# Mutating a nanobody against a HicB family antitoxin

The target, a type II toxin-antitoxin HicB family antitoxin from Bdellovibrionota: MKYKGFIGKVEYDESGKVFHGEVLGVADTITFQGQSVKELEKAFKDSVDDYLEFCKQEGLEPQKSVSGETRLRMGEERHIKVALISEQEGKSMNEWLIEAIDQKIKQNAG

The starting binder, a 114-residue nanobody: DVQLQESGGGLVQAGGSLRLSCAASGSMNEKLRYGWWRQAPGKEREFVARISVSNITILADSVKGRFTISIDSAENTLALQMNRLKPEDTAVYYCFAVDEKDYWGQGTQVTVSS

This is the structural model for those sequences.
């Protein structure tokens, strides 16, 4: 689920016989629940809106759990290939990888 | 107006657990958010947890995986289960409720010995 740039993850809670949701991409833990798709969608949107209002009330910026940097273990074969391709295109390895990431993201939005 | 009464504070050894309770006056409702803040000596208050009657929950990163907040709207109570307590959790814990106004309890002392 997506709303205002946040992503919701849902799983079934057998003990509570409900679906348990969590908002991803923030350092604080934000959770919601529901027993139907419609309830879960509403609860997700409400949890995001509540968090943004909470941050506004307290003068806080929503705290992201990511830095924009991550470690990638490509393996030797992919590393060599990406290095050759990026050089052929006149780009740094980082620039080339970002373009590939953007392309993949665009395909999944689509 | 909402009146709030905390209970369950005390002294506990590091690694131990405590359960705080808060009784709220009047019926709990969807417009209010309930929760806990804490204040250690000489420090500013710190957000701990927030919950709605529909179980929309916010838990601060500093207590992630150790604390759980819950609400019983039929009994007009909320609870904070605190596990794996550390000396840095030592503080006065305040129950709060908020809508357009802030409502605060008197606070309950939690002391975690090393």
């Amino acid at each position: 689920m997506k709303y205002k740039g946040f992503i919701g993850k849902v799983e079934y809670d057998e003990s509570g016989k409900v679906f348990h949701g969590e908002v991803l991409g923030v350092a604080d833990t934000i959770t919601f629940q529901g027993q139907s798709v419609k309830e879960l969608e509403k609860a997700f949107k409400d949890s995001v809106d509540d968090y943004l209002e909470f941050c506004k009330q307290e003068g806080l910026e929503p705290q992201k759990s990511v830095s924009g940097e991550t470690r990638l273990r490509m393996g030797e074969e992919r590393h060599i290939k990406v290095a050759l391709i990026s050089e052929q295109e006149g780009k740094s390895m980082n620039e080339w990888l970002i373009e590939a990431i953007d392309q993949k993201i665009k395909q999944n939005a689509g | 107006d909402v009146q709030l009464q905390e209970s369950g504070g005390g002294l506990v050894q590091a690694g131990g657990s405590l359960r705080l309770s808060c009784a709220a006056s009047g019926s709990m409702n969807e417009k209010l958010r309930y929760g806990w803040w804490r204040q250690a000596p000489g420090k500013e208050r710190e957000f701990v947890a927030r919950i709605s009657v529909s179980n929309i929950t916010i838990l601060a990163d500093s207590v992630k995986g150790r604390f759980t907040i819950s609400i019983d709207s039929a009994e007009n109570t909320l609870a904070l289960q605190m596990n794996r307590l550390k000396p840095e959790d030592t503080a006065v814990y305040y129950c709060f409720a908020v809508d357009e106004k802030d409502y605060w309890g008197q606070g309950t002392q939690v002391t975690v010995s090393s």

Residues are numbered sequentially along each chain, not by an antibody scheme. The target site comprises a loop (Ala27, Asp28), a strand (Thr29 to Gln33) and a helical face running from Ala43 to Glu58. The binder's CDR2 pairs with the strand through backbone hydrogen bonds and rests side chains on the helix, while binder Arg33 and Arg50 form salt bridges with target Asp50.

All structures and binding effects here come from computation, not measurement. Each variant is compared with the template, the best design so far.

## 1. Isoleucine 56 to leucine

This variant's affinity is estimated to be higher than the starting design's. In CDR2, binder Ile56 lies against target Asp46 and Ser47, whereas Leu56 meets Ala43 and Asp46. Moving the branch point away from the backbone may suit this stretch of helix. Leu56 enters the template.

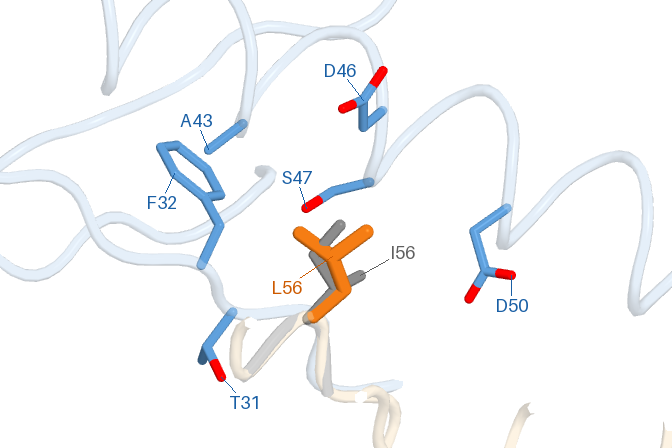
Isoleucine 56 to leucine near target Ala43, Asp46 and Ser47, with the old side chain gray, the new one orange and target residues blue. Each close-up shows one of several predicted models, with close polar atoms joined by dashes; the text counts only contacts that most of the models share.

## 2. Leucine 59 to histidine

In this model, the mutation appears to leave the binder far worse at binding. Binder Leu59, in CDR2, shares a backbone hydrogen bond with target Thr29, but the histidine variant cannot be placed reliably. Histidine offers the same backbone groups, so the cost presumably lies in its more polar, differently shaped side chain. Leu59 stays.

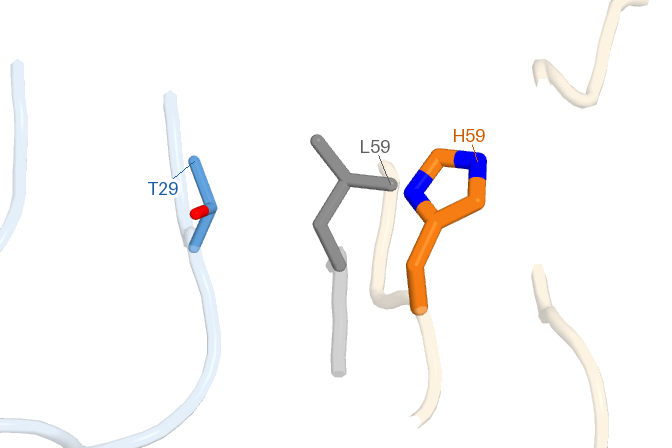
Leucine 59 to histidine beside target Thr29.

## 3. Isoleucine 58 to tryptophan

Per the model, binding moves sharply downward from the template. Binder Ile58, in CDR2, sits on a hydrophobic patch of target Ile30, Tyr51 and Phe54. With tryptophan in this sequence, no dependable bound arrangement emerges, so contacts cannot explain the loss. The template is unchanged.

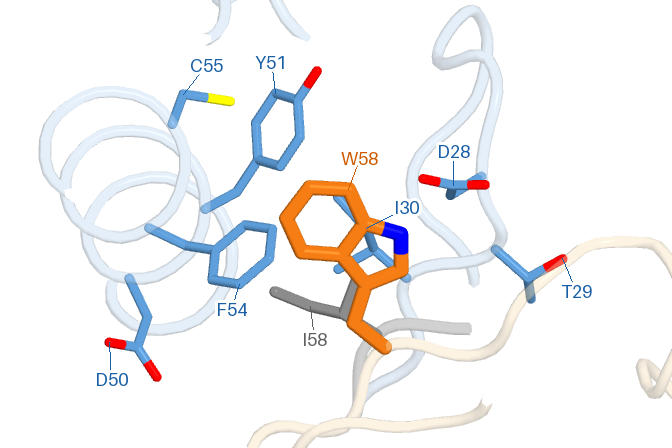
Isoleucine 58 to tryptophan among target Asp28, Ile30, Tyr51 and Phe54.

## 4. Isoleucine 58 to methionine, aspartate 99 to proline

The pair's estimated affinity is close to the template's. Binder Met58 keeps target Tyr51 and Phe54 but loses Ile30. In CDR3, binder Asp99 has no lasting contact, and Pro99 only grazes target Gln57. Methionine may be an adequate hydrophobic substitute, though the mutations could also offset each other. Neither is kept.

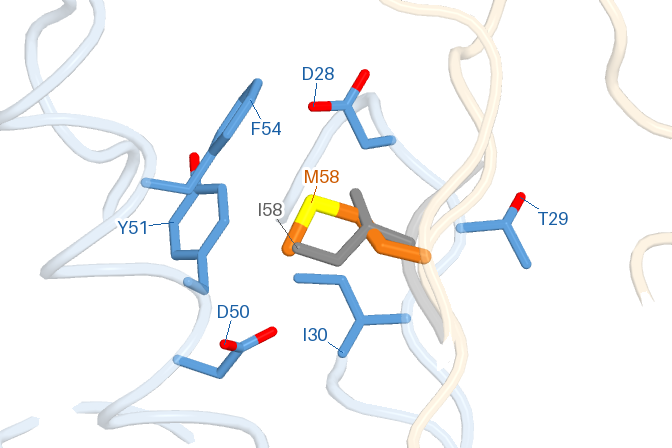
Isoleucine 58 to methionine near target Ile30, Tyr51 and Phe54.

## 5. Asparagine 29 to serine

The modelled binder appears no better or worse at binding. Neither side chain at this CDR1 position engages the target consistently, which fits a neutral result. The template stands.

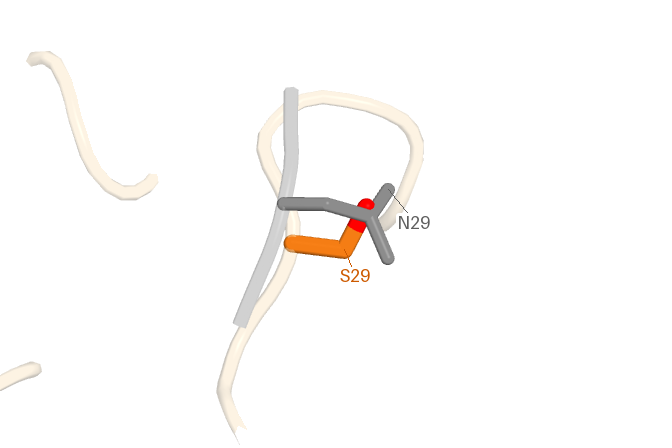
Asparagine 29 to serine, with no target residue near enough to draw.

## 6. Asparagine 29 to serine, aspartate 102 to tyrosine

Predicted binding moves upward. Binder Asp102, in CDR3, has no stable target partner, while Tyr102 hydrogen-bonds to target Glu58. Binder Arg45 also gains a salt bridge to Glu58, and binder Asp99 a backbone hydrogen bond to target Gln57.

Since Ser29 alone is neutral, tyrosine probably supplies the gain, perhaps by replacing a negative charge near Glu58 with a hydrogen-bond donor. Both mutations are carried forward.

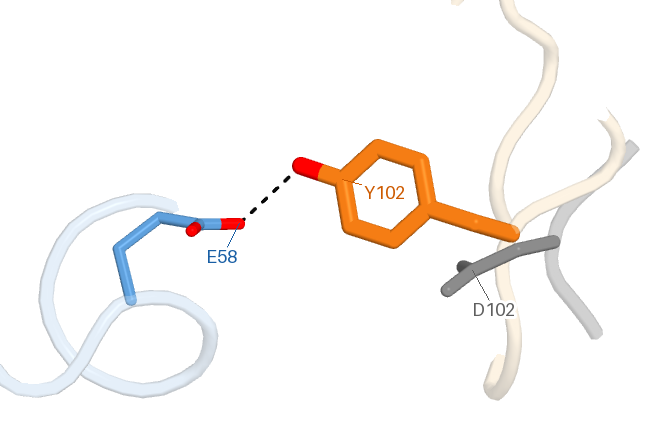
Aspartate 102 to tyrosine beside target Glu58.

## 7. Arginine 33 to serine

Affinity is estimated to be much lower than the template's. Binder Arg33, in CDR1, lies against target Asp50 and forms a salt bridge with it. The serine variant finds no convincing position, plausibly because a short, neutral side chain cannot replace that charge pair. Arg33 stays.

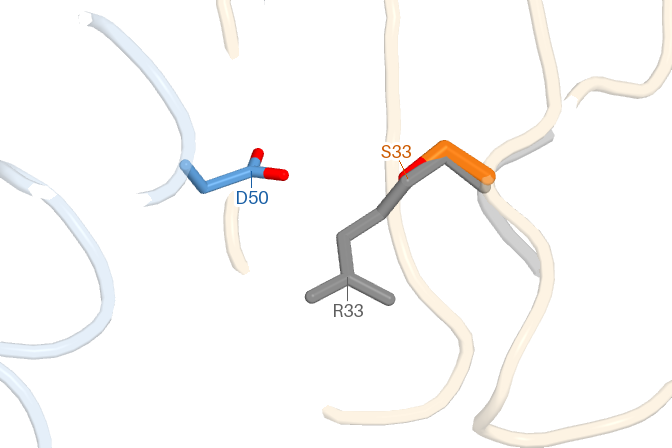
Arginine 33 to serine near target Asp50.

## 8. Leucine 56 to phenylalanine

In this model, phenylalanine appears to weaken binding. Binder Leu56 touches target Asp46 in the current template, while Phe56 also reaches Phe32, Ser47 and Asp50. Broader contact does not help, possibly because a rigid ring fits poorly beside the polar helix residues. Leu56 is retained.

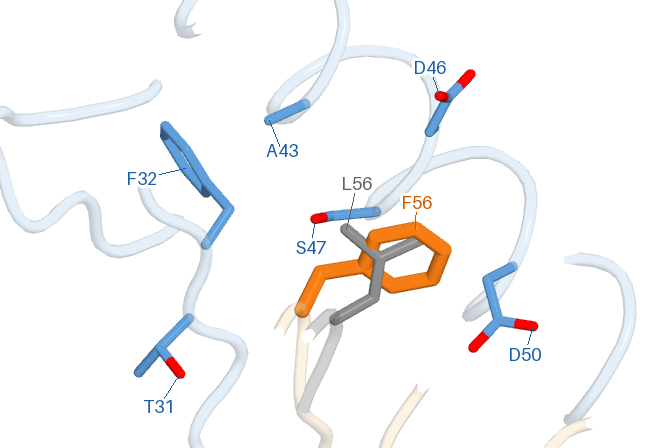
Leucine 56 to phenylalanine among target Phe32, Asp46, Ser47 and Asp50.

## 9. Leucine 56 to isoleucine, tyrosine 102 to aspartate

Per the model, binding falls steeply. In the template, binder Leu56 contacts target Asp46 and binder Tyr102 bonds to target Glu58. Reverting both leaves the complex uncertain. This agrees with the earlier gains, without showing how the loss divides between the two. Both reversions are dropped.

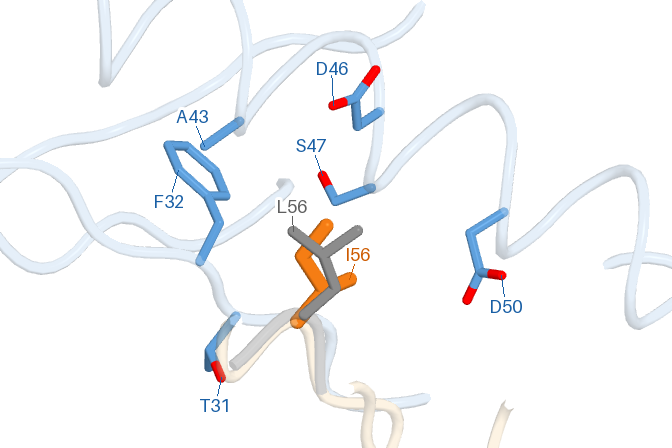
Leucine 56 to isoleucine near target Ala43, Asp46 and Ser47.

## 10. Asparagine 55 to leucine, isoleucine 58 to tryptophan

This variant's estimated affinity exceeds the template's. In CDR2, binder Leu55 rests on target Gln33, as asparagine does. Binder Trp58 keeps target Ile30, Tyr51 and Phe54 and adds packing and a hydrogen bond with Asp28, in keeping with a broad ring that carries an NH donor. Binder Trp37 gains target Phe54, binder Arg50 loses it, and binder Arg50 and Asp99 lose their hydrogen bonds to target Gln57.

Tryptophan fares badly in variant 3, so its effect seems to depend on context. Binder Ser29, Leu55 and Tyr102 all differ from that variant, and none is isolated as the cause. Both mutations join the template.

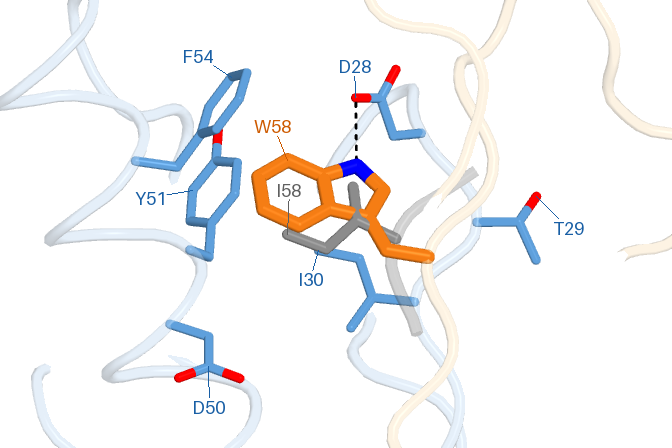
Isoleucine 58 to tryptophan with target Asp28, Ile30, Tyr51 and Phe54.

## 11. Leucine 59 to histidine

On the updated template, histidine appears to make the modelled binding far worse. Binder Leu59 pairs with the backbone of target Thr29, whereas the variant has no trustworthy placement. The intervening mutations evidently do not make histidine tolerable, and Leu59 stays.

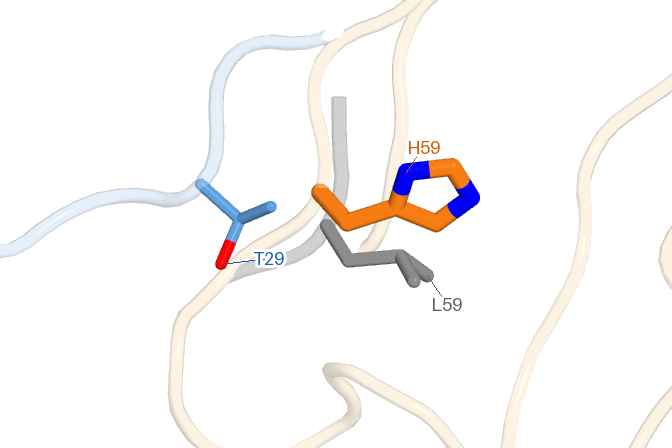
Leucine 59 to histidine next to target Thr29.

## 12. Valine 98 to isoleucine, aspartate 99 to asparagine

Computed binding moves far below the template's. Neither original CDR3 residue holds a target contact here. Binder Ile98 just brushes target Gln57, and Asn99 remains unengaged. Binder Arg50 regains target Phe54, while binder Thr57 and Tyr102 pick up hydrogen bonds to target Thr31 and Glu58, respectively. These additions do not explain the drop, and the pair is discarded.

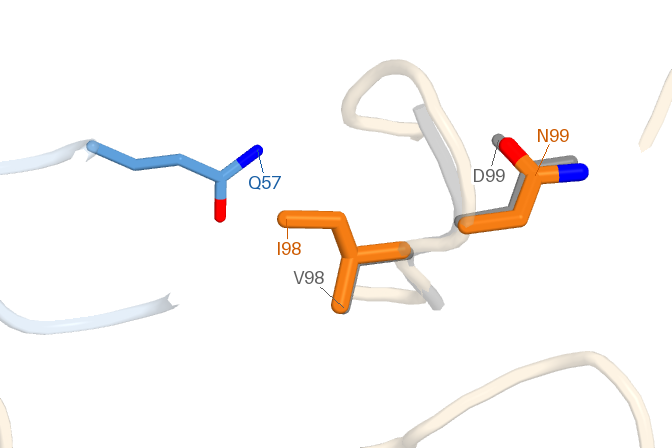
Valine 98 to isoleucine and aspartate 99 to asparagine near target Gln57.

## 13. Leucine 59 to histidine, valine 98 to isoleucine

The variant's affinity is estimated to be far lower than the template's. Binder Leu59 bonds to target Thr29 and binder Val98 has no regular contact, but the mutated complex is too uncertain to compare. His59 alone is damaging enough to obscure any effect of Ile98. Neither is adopted.

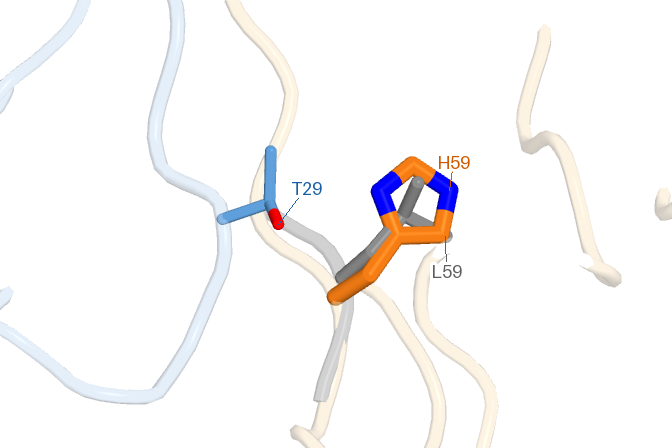
Leucine 59 to histidine near target Thr29, with the variant laid onto the template's pose.

## 14. Valine 98 to isoleucine

In this model, the single mutation appears to leave binding much weaker. Although binder Val98 makes no persistent target contact, one added methylene group leaves no reliable complex. An indirect effect on CDR3 shape is possible, but the contacts offer no explanation. Val98 stays.

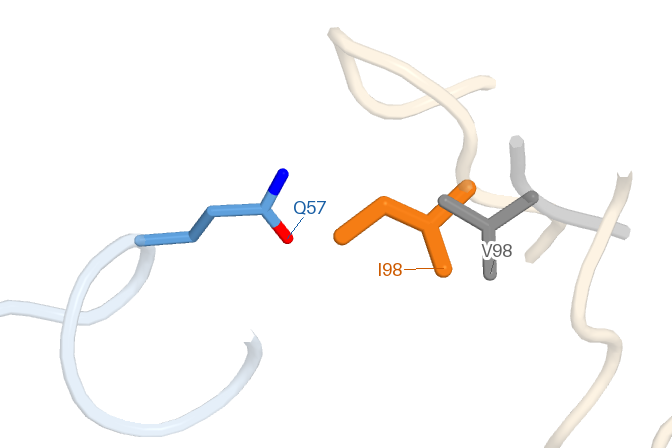
Valine 98 to isoleucine near target Gln57.

## 15. Leucine 59 to histidine, aspartate 99 to asparagine

Per the model, binding drops sharply. Binder His59 preserves leucine's backbone bond to target Thr29, and binder Asn99, unlike aspartate, skims target Gln57. Binder Arg50 and Leu56 gain packing on target Phe54 and Phe32, respectively, and binder Thr57 adds a hydrogen bond to target Thr31. These contacts do not account for the loss, but it matches every other His59 variant. The template stands.

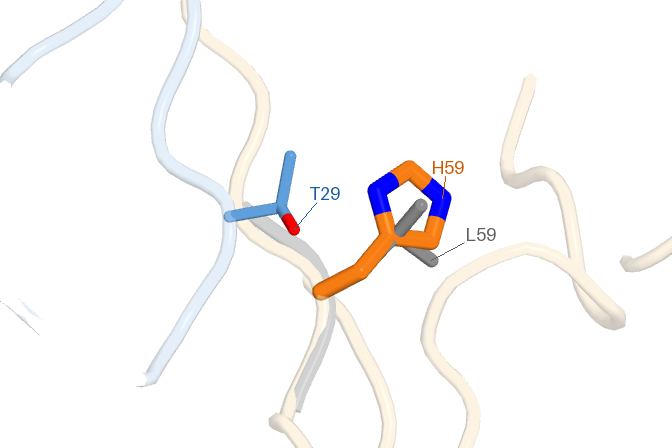
Leucine 59 to histidine alongside target Thr29.

## 16. Lysine 31 to arginine

Estimated affinity is much lower than the template's. Binder Lys31, in CDR1, has no sustained target contact, and the arginine variant cannot be positioned with confidence. Charge is conserved, and the contacts leave the loss unexplained. Lys31 stays.

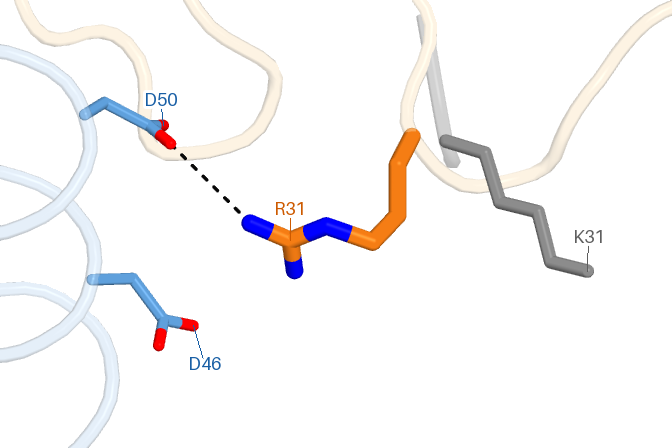
Lysine 31 to arginine near target Asp46 and Asp50.

## The final template

The best design overall is variant 10: DVQLQESGGGLVQAGGSLRLSCAASGSMSEKLRYGWWRQAPGKEREFVARISVSLLTWLADSVKGRFTISIDSAENTLALQMNRLKPEDTAVYYCFAVDEKYYWGQGTQVTVSS

It differs from the start at Ser29, Leu55, Leu56, Trp58 and Tyr102. It is predicted to bind far better, with moderate confidence in the modelled interface.

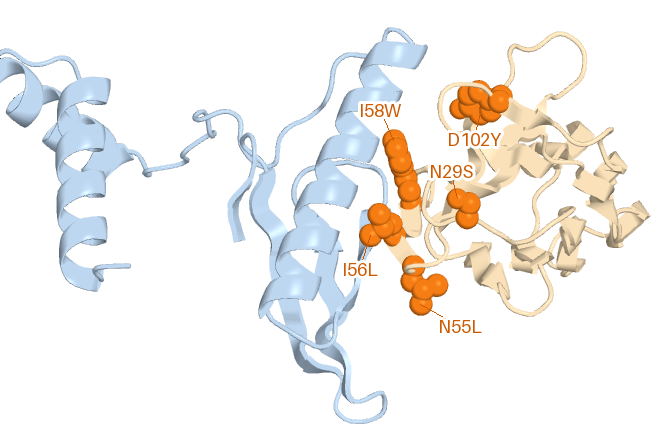
The final complex, with the target pale blue, the binder pale orange and side chains that differ from the start as orange spheres.

## What this target wants

The predictions favor a binder whose Thr57 and Leu59 backbones pair with target Thr31 and Thr29, with binder Asp61 meeting the adjoining loop. They favor hydrophobic CDR2 side chains: leucine at 56 against the helix, and a residue at 58 covering target Ile30, Tyr51 and Phe54. Tryptophan succeeds there only in the background containing Ser29, Leu55 and Tyr102. The binder's framework Trp37 and Phe47 add aromatic cover for target Phe54.

The acidic helix residues pair with arginines, binder Arg33 at target Asp50 and binder Arg45 at target Glu58. Tyrosine is favored over aspartate at binder position 102, although its hydrogen bond is not a steady part of the final interface.

In the binder, the predictions argue against serine at 33, phenylalanine at 56 and histidine at 59. They also disfavor isoleucine at 98 and arginine at 31, so even conservative mutations outside the contact surface need checking.